The target was the bacterial putative septation protein SpoVG.

Target sequence: MRITEVKVLPVDGDEKLKAYVTVKLDDCFVIRDMKVIKGTTGFFVAMPAKKMKDGTYRDLVHPLDKPTRQMLEDLVMDEYKKIQPTGHSDTAYSKAV

Starting minibinder sequence: HLAMLRREARNLFRRIRKYMGGSPSVLMDREREMAEKLISKLEKNPGDEKALAELISLLKGLAQDVEDIAEIMEKDNKKNQ

Computed backbone of the complex, before any changes:
């Protein structure tokens, strides 16, 4: 399985939600409604999720192993950094230091 | 002082666990791992106020993050429905 496209749509004016993300797998399958979120400990990528009856959230789509999860997050964050014009997304996230 | 910190930690764990009952996002794995290291440290030295304060700080950040995620998802679900 290969991630063949990462599309990042920035969200202006929100301190927490920074972007919506769409990815394509093998150019034939699409995952929508992923998000780049600024957390208190750094940026992270949230999967599409559904609110369950007990108030917890369950990811609808998610990686099944750590290497796949890390690859997806790295590709998304790399693309997010590229689309920042010349702003303040350039270095200080949890990975670049 | 120590008793109050322990109570605060328990309350924070309860708040976080409320959201971790499903399939939490990737960020939770890192924070959980850090918390487990601090808990192990406190098992060896229950009176370690510095380690307990560090754990509370980590848990506060994590609890805020999961609550922020929940708020974002709630708003997004309304728009997509």
């Amino acid at each position: 399985m290969r991630i063949t496209e990462v599309k990042v749509l920035p969200v202006d004016g929100d301190e927490k939600l920074k972007a919506y993300v769409t990815v394509k797998l093998d150019d034939c399958f699409v995952i929508r409604d992923m998000k780049v979120i600024k957390g208190t400990t750094g940026f992270f990528v949230a999967m599409p999720a559904k609110k369950m009856k007990d108030g917890t959230y369950r990811d609808l789509v998610h990686p099944l192993d750590k290497p796949t999860r890390q690859m997806l997050e790295d590709l998304v964050m790399d693309e997010y950094k590229k689309i920042q014009p010349t702003g303040h997304s350039d270095t200080a996230y949890s990975k670049a230091v | 002082h120590l008793a109050m910190l322990r109570r605060e930690a328990r309350n924070l764990f309860r708040r976080i666990r409320k959201y971790m009952g499903g399939s939490p996002s990737v960020l939770m794995d890192r924070e959980r791992e850090m918390a487990e290291k601090l808990i192990s440290k406190l098992e060896k030295n229950p009176g370690d106020e510095k380690a307990l304060a560090e754990l509370i700080s980590l848990l506060k950040g994590l609890a805020q993050d999961v609550e922020d995620i929940a708020e974002i998802m709630e708003k997004d679900n309304k728009k997509n429905q």

All structures and binding changes described here were predicted by a computational model, and none was measured.

The first design changed binder Lys79→Arg, near the end of the third helix, where the lysine had no consistent contact with SpoVG. The mutation was predicted to be tolerated, with no real gain, so the starting sequence remained the baseline. Arginine only grazed the target's Tyr20, probably too lightly for the choice between two positive side chains to matter.

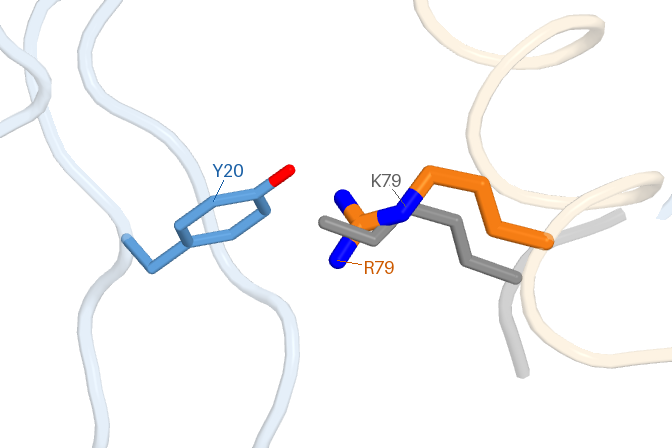
Binder Lys79→Arg beside target Tyr20, with the old side chain in gray, the new one in orange and the target in blue. Throughout, dashed lines are the polar contacts of just the one model drawn; the text counts only contacts that most of the models share.

Gln64→Arg/Asp65→Glu/Asp76→Leu altered the same helix. Gln64 had brushed the target's Thr40, while Asp65 lay against Gly39 and Thr40, hydrogen bonding to the threonine's backbone and side chain. Asp76 had a hydrogen bond to target Tyr20 and a salt bridge to Lys35, although it also sat near the like-charged Asp33. The combination was expected to reduce affinity and was dropped. The binder could no longer be placed reliably. Lengthening one aspartate and making the other nonpolar may have disrupted their bonds, but no single mutation could be blamed.

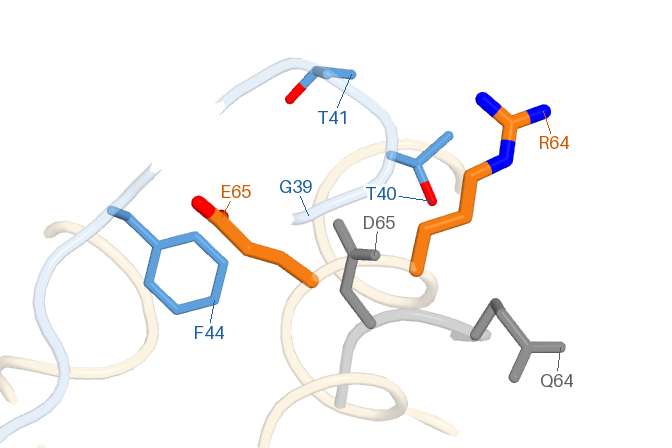
Binder Gln64→Arg/Asp65→Glu with target Gly39, Thr40, Thr41 and Phe44.

Met73→Leu replaced a third-helix side chain that rested against the target's Lys35 and Tyr57. Predicted affinity hardly moved, and the baseline stayed. Leucine kept the Tyr57 contact and traded Lys35 for Ala49, suggesting that another hydrophobic residue of similar size could fill this space.

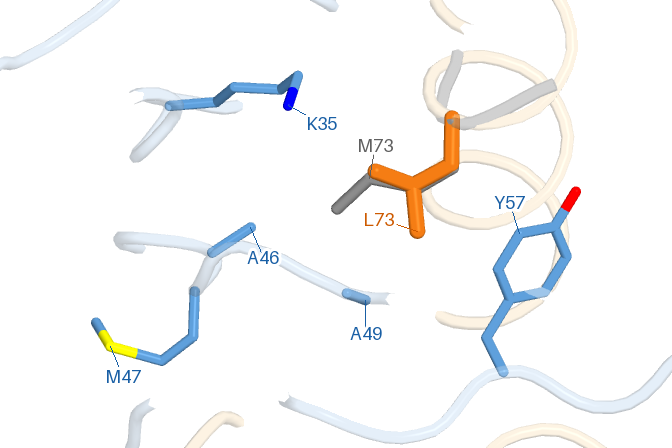
Binder Met73→Leu among target Lys35, Ala49 and Tyr57.

Leu62→Thr put a smaller, polar residue at a third-helix position with no lasting target contact. It was expected neither to help nor to hurt, and was not kept. Threonine found no partner on SpoVG either, which likely explained the indifference.

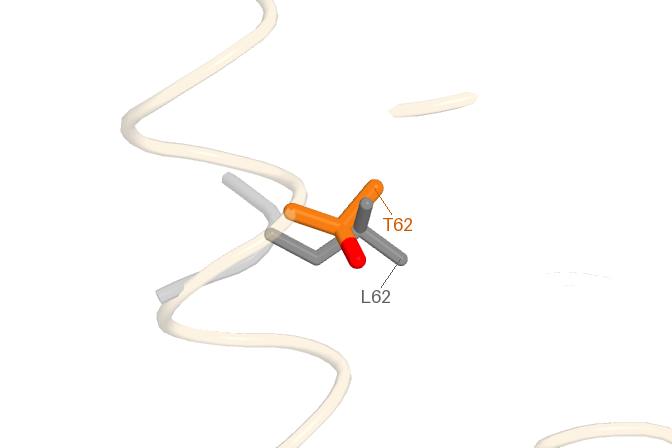
Binder Leu62→Thr, with no target residue near enough to show.

In Ile72→Glu/Met73→Val/Asn80→Met, the original isoleucine had nestled among the target's Lys16, Leu17, Lys35 and Ile37. Met73 had touched Lys35 and Tyr57, and Asn80 had no regular partner. This design was predicted to destabilize the complex and was set aside. Its binding arrangement was too uncertain to reveal new contacts. One possible cost was placing a charge beside the nonpolar Leu17 and Ile37, even with lysines nearby, though the other mutations could have contributed.

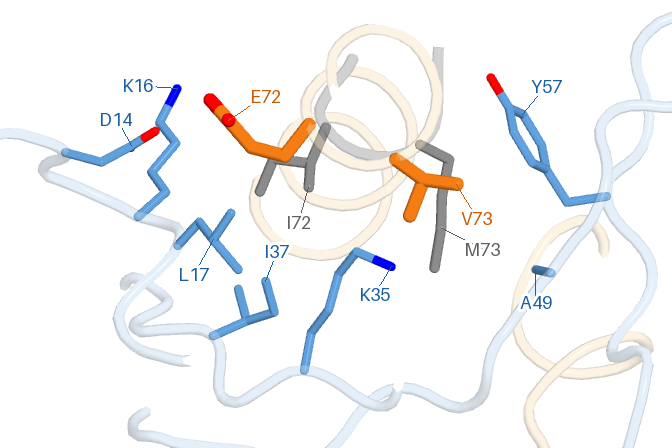
Binder Ile72→Glu/Met73→Val with target Lys16, Leu17, Lys35, Ile37 and Tyr57.

Ile72→Leu/Met73→Asp/Glu74→Met changed the same hydrophobic pair along with binder Glu74, which had formed a salt bridge to target Lys51 and a hydrogen bond to Tyr57. The modelled interface deteriorated, leaving the baseline in place. Again there was no dependable structure to inspect. Aspartate plausibly made a poor substitute for methionine against the tyrosine ring, and methionine at 74 could not form a salt bridge, but these effects were not separated.

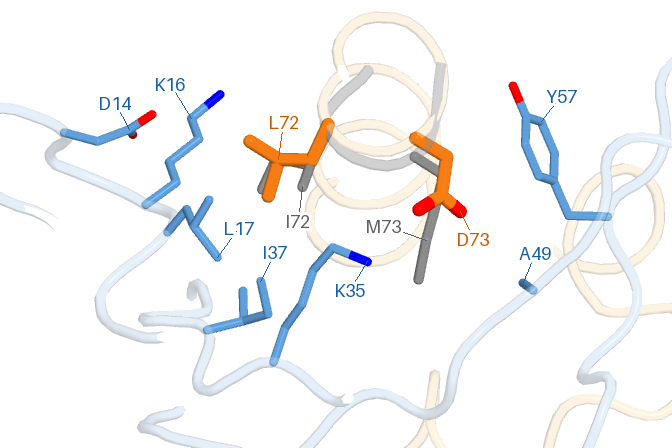
Binder Ile72→Leu/Met73→Asp near target Lys16, Leu17, Lys35, Ile37 and Tyr57.

Arg30→Asp/Asp68→Tyr/Asn77→Phe spanned the binder's second and third helices. Arg30 had skimmed target Gln70 and Ser94, Asp68 had a salt bridge to Lys16, and Asn77 lightly touched Lys51 and Tyr57. Together the mutations were predicted to be damaging, and none was retained. The model did not settle on a binding geometry, so the loss of the Lys16 charge pair was only a candidate explanation.

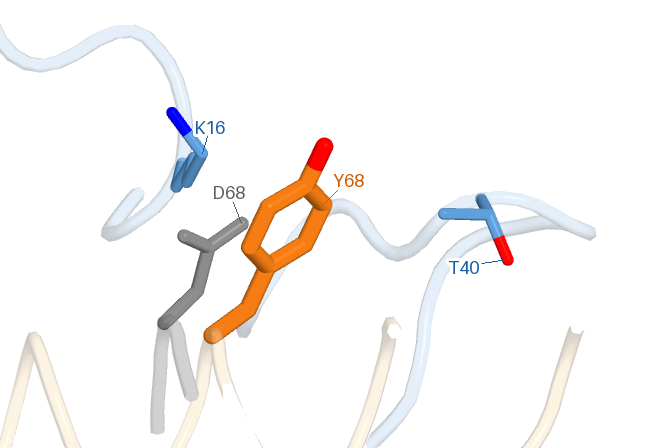
Binder Asp68→Tyr beside target Lys16 and Thr40.

Gly22→Val added a side chain in the loop between the binder's first two helices, where glycine had made no persistent target contact. The change was predicted to be neutral and was not adopted. Valine leaned on target Tyr57, and their backbones formed a hydrogen bond, but binder Glu31 lost its bond to target Thr41. The gain and loss may have cancelled.

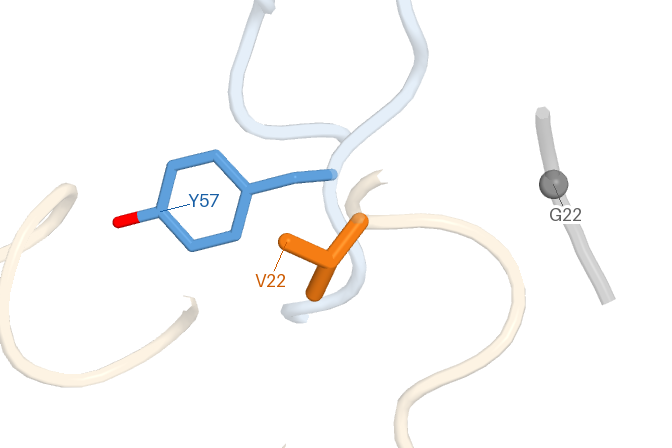
Binder Gly22→Val beside target Tyr57, with the old binder overlaid on the new pose.

Leu27→Gln, in the second helix, replaced a leucine that had rested on the target's Phe44. This mutation was expected to enhance affinity greatly, and it became the new baseline. Glutamine still touched Phe44, but also lay along Gly42 and Phe43 and hydrogen bonded to Thr41. Its methylene groups and neutral amide seemed well matched to a site where a polar loop met aromatic residues.

The binder also shifted. In its first helix, Ile16 reached target Phe44, while Lys18 touched Thr56 and made a backbone hydrogen bond with Tyr57. These gains apparently outweighed the losses, which included a salt bridge between binder Asp29 and target Arg69.

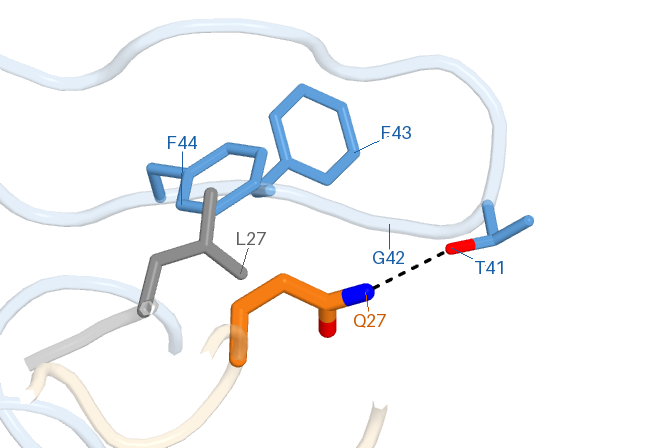
Binder Leu27→Gln with target Thr41, Gly42, Phe43 and Phe44.

From that baseline came Gln27→His/Glu31→Gln/Glu74→Lys. Binder Gln27 and Glu31 had both hydrogen bonded to target Thr41, while Glu74 engaged Lys51 and Tyr57. The modelled interface deteriorated sharply, and the design was discarded. Histidine still bonded to Thr41 but lost Phe43, and Gln31 touched Thr41 without a hydrogen bond. Lys74 gave up the salt bridge and merely brushed Tyr57. Reversing the charge near target Lys51 was a plausible cost, though its share was unknown.

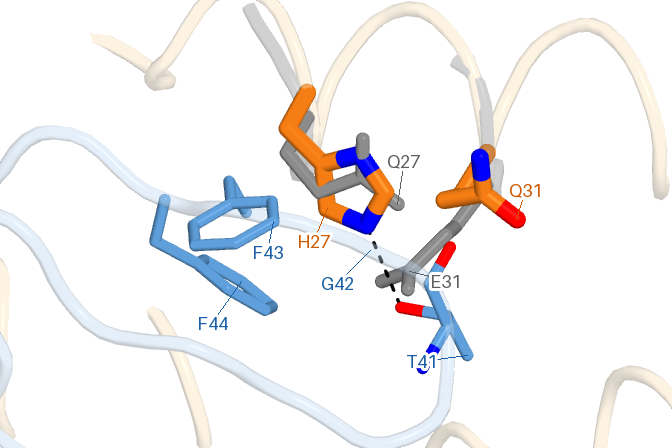
Binder Gln27→His/Glu31→Gln with target Thr41, Gly42, Phe43 and Phe44.

Gln27→Arg changed only the glutamine that lay along target Thr41 through Phe44. It was predicted to destabilize the complex severely, so glutamine stayed. Arginine hydrogen bonded to the backbones of Thr41 and Phe43, yet no longer fitted snugly against Phe43, and binder Ile16 came away from Phe44. Hydrogen bonding alone was apparently insufficient, and the longer, charged side chain probably fitted the site less well.

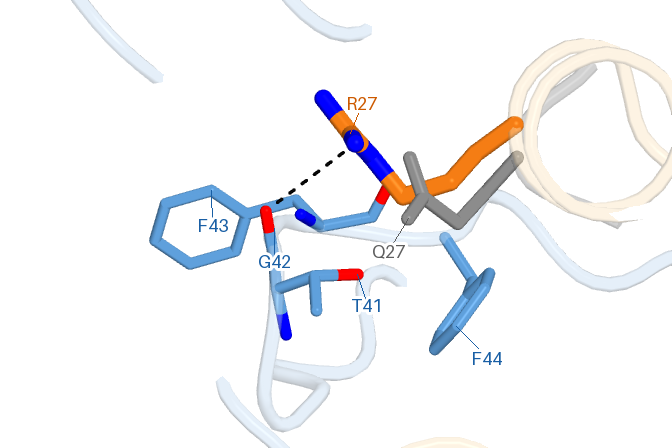
Binder Gln27→Arg alongside target Thr41, Gly42, Phe43 and Phe44.

Met20→Asn/Gln27→Val/Asn77→Gln replaced that glutamine together with a loop methionine touching target Phe44 and Ala46, and an asparagine now resting on Lys51 and Tyr57. The set was expected to hurt binding badly and was not carried forward. Asn20 made hydrogen bonds with target Tyr57 and Asp59 but left the hydrophobic patch. Val27 retained only Phe44, and Gln77 made just glancing contacts. The new polar bonds seemingly could not make up for the looser fit around Thr41 and Phe44.

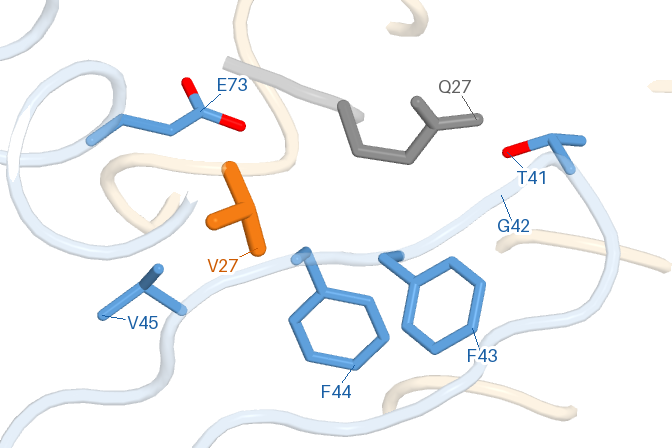
Binder Gln27→Val with target Thr41 through Val45 and Glu73.

Glu31→Lys reversed the charge of a second-helix residue that hydrogen bonded to target Thr41. It was expected to reduce affinity substantially, and the baseline held. Lysine bonded to the Thr41 backbone and lay against Thr41 and Phe44. However, binder Gln27 lost its own Thr41 bond, and binder Ile16 and Met20 both lost Phe44. The lysine appeared to gain its contacts at the expense of more useful ones.

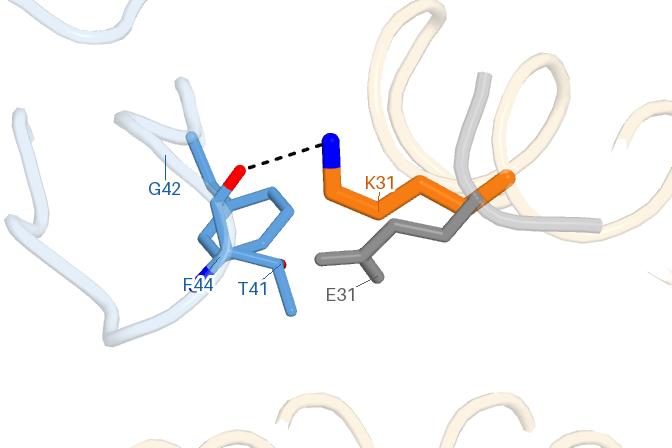
Binder Glu31→Lys near target Thr41, Gly42 and Phe44.

Leu52→Arg/Lys75→Arg/Lys79→Arg placed arginines along the third helix. Leu52 and Lys75 had no consistent target partners, and Lys79 only grazed Tyr20. This design was predicted to be advantageous, and all three mutations entered the baseline. Arg75 formed a salt bridge with target Asp14 and Arg79 hydrogen bonded to Tyr20, while Arg52 stayed out of the interface. Arginine's reach and broad hydrogen-bonding head may have secured partners that lysine missed. No one mutation could take the credit, and Lys79→Arg alone had looked neutral in the starting sequence.

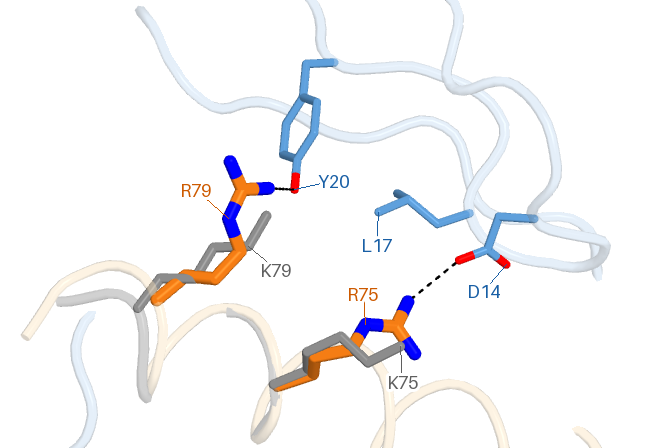
Binder Lys75→Arg/Lys79→Arg with target Asp14, Leu17 and Tyr20.

Ser25→Asn/Val26→Thr/Gln27→Val rewrote the entry to the second helix. Ser25 had only skimmed the target, Val26 sat against its helical residues Arg69, Gln70 and Glu73, and Gln27 held Thr41 through Phe44. The mutations were predicted to be highly damaging and were rejected. Asn25 had no stable contact, Thr26 hydrogen bonded to Arg69, and Val27 also lay against Arg69, away from the glutamine's site. Binder Ile16 lost Phe44, and Ser23 lost bonds to target Pro63 and Arg69. Removing Gln27 likely contributed, although its neighbors changed too.

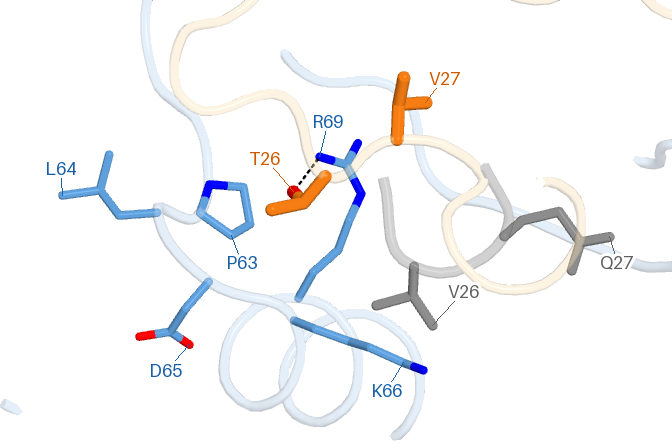
Binder Val26→Thr/Gln27→Val near target Pro63, Asp65, Lys66 and Arg69, with the old binder overlaid on the new pose.

Glu33→Asp shortened a second-helix side chain that had no regular contact with SpoVG. The modelled interface was essentially unchanged, and the baseline kept glutamate. Aspartate made no lasting contact either, so preserving the charge at an unengaged position probably altered little.

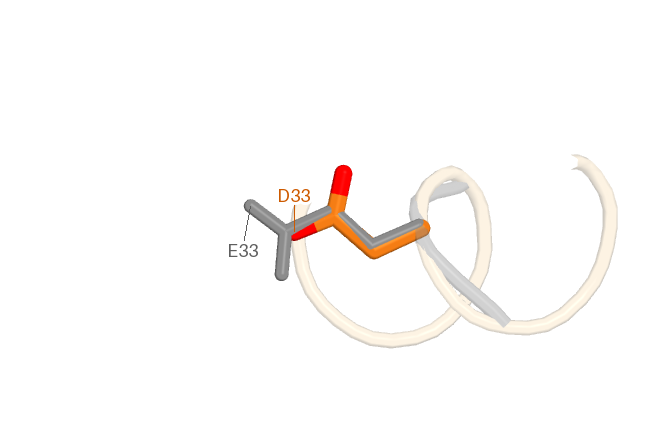
Binder Glu33→Asp, with no target residue close enough to draw.

The best design overall was Leu27→Gln/Leu52→Arg/Lys75→Arg/Lys79→Arg. It had a confidently modelled interface and was predicted to bind far better than the starting minibinder.

Final sequence: HLAMLRREARNLFRRIRKYMGGSPSVQMDREREMAEKLISKLEKNPGDEKARAELISLLKGLAQDVEDIAEIMERDNKRNQ

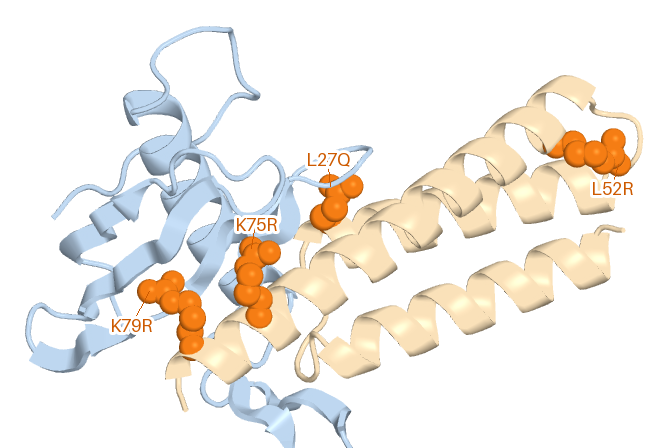
The final complex, with SpoVG in pale blue, the binder in pale orange and the side chains of Leu27→Gln/Leu52→Arg/Lys75→Arg/Lys79→Arg as orange spheres.

Above all, the predictions favored a close fit to the target's Thr41 through Phe44. Glutamine was the best residue tried at binder position 27, supported by Glu31 bonding to Thr41 and by hydrophobic Ile16, Met20 and Ile69 around Phe44. Every design that removed this glutamine fared much worse in the model, as did lysine at 31, and each also lost the contact between Ile16 and Phe44.

Along the binder's third helix, the favored pattern was hydrophobic side chains at 72 and 73, with methionine or leucine acceptable at 73, surrounded by acidic ones. Asp65 bonded to target Thr40, while Asp68, Glu74 and Asp76 paired with target Lys16, Lys51 and Lys35, respectively. Arginines at 75 and 79 extended the interface to Asp14 and Tyr20. Most of this evidence came from combined mutations, so the pattern was better supported than any individual requirement.

The predictions argued against positive charge at binder positions 27 and 31 and, less directly, against putting acids at 72 or 73 or removing those that faced the target's lysines. New contacts were favored only when they did not displace the ones around Thr41 and Phe44.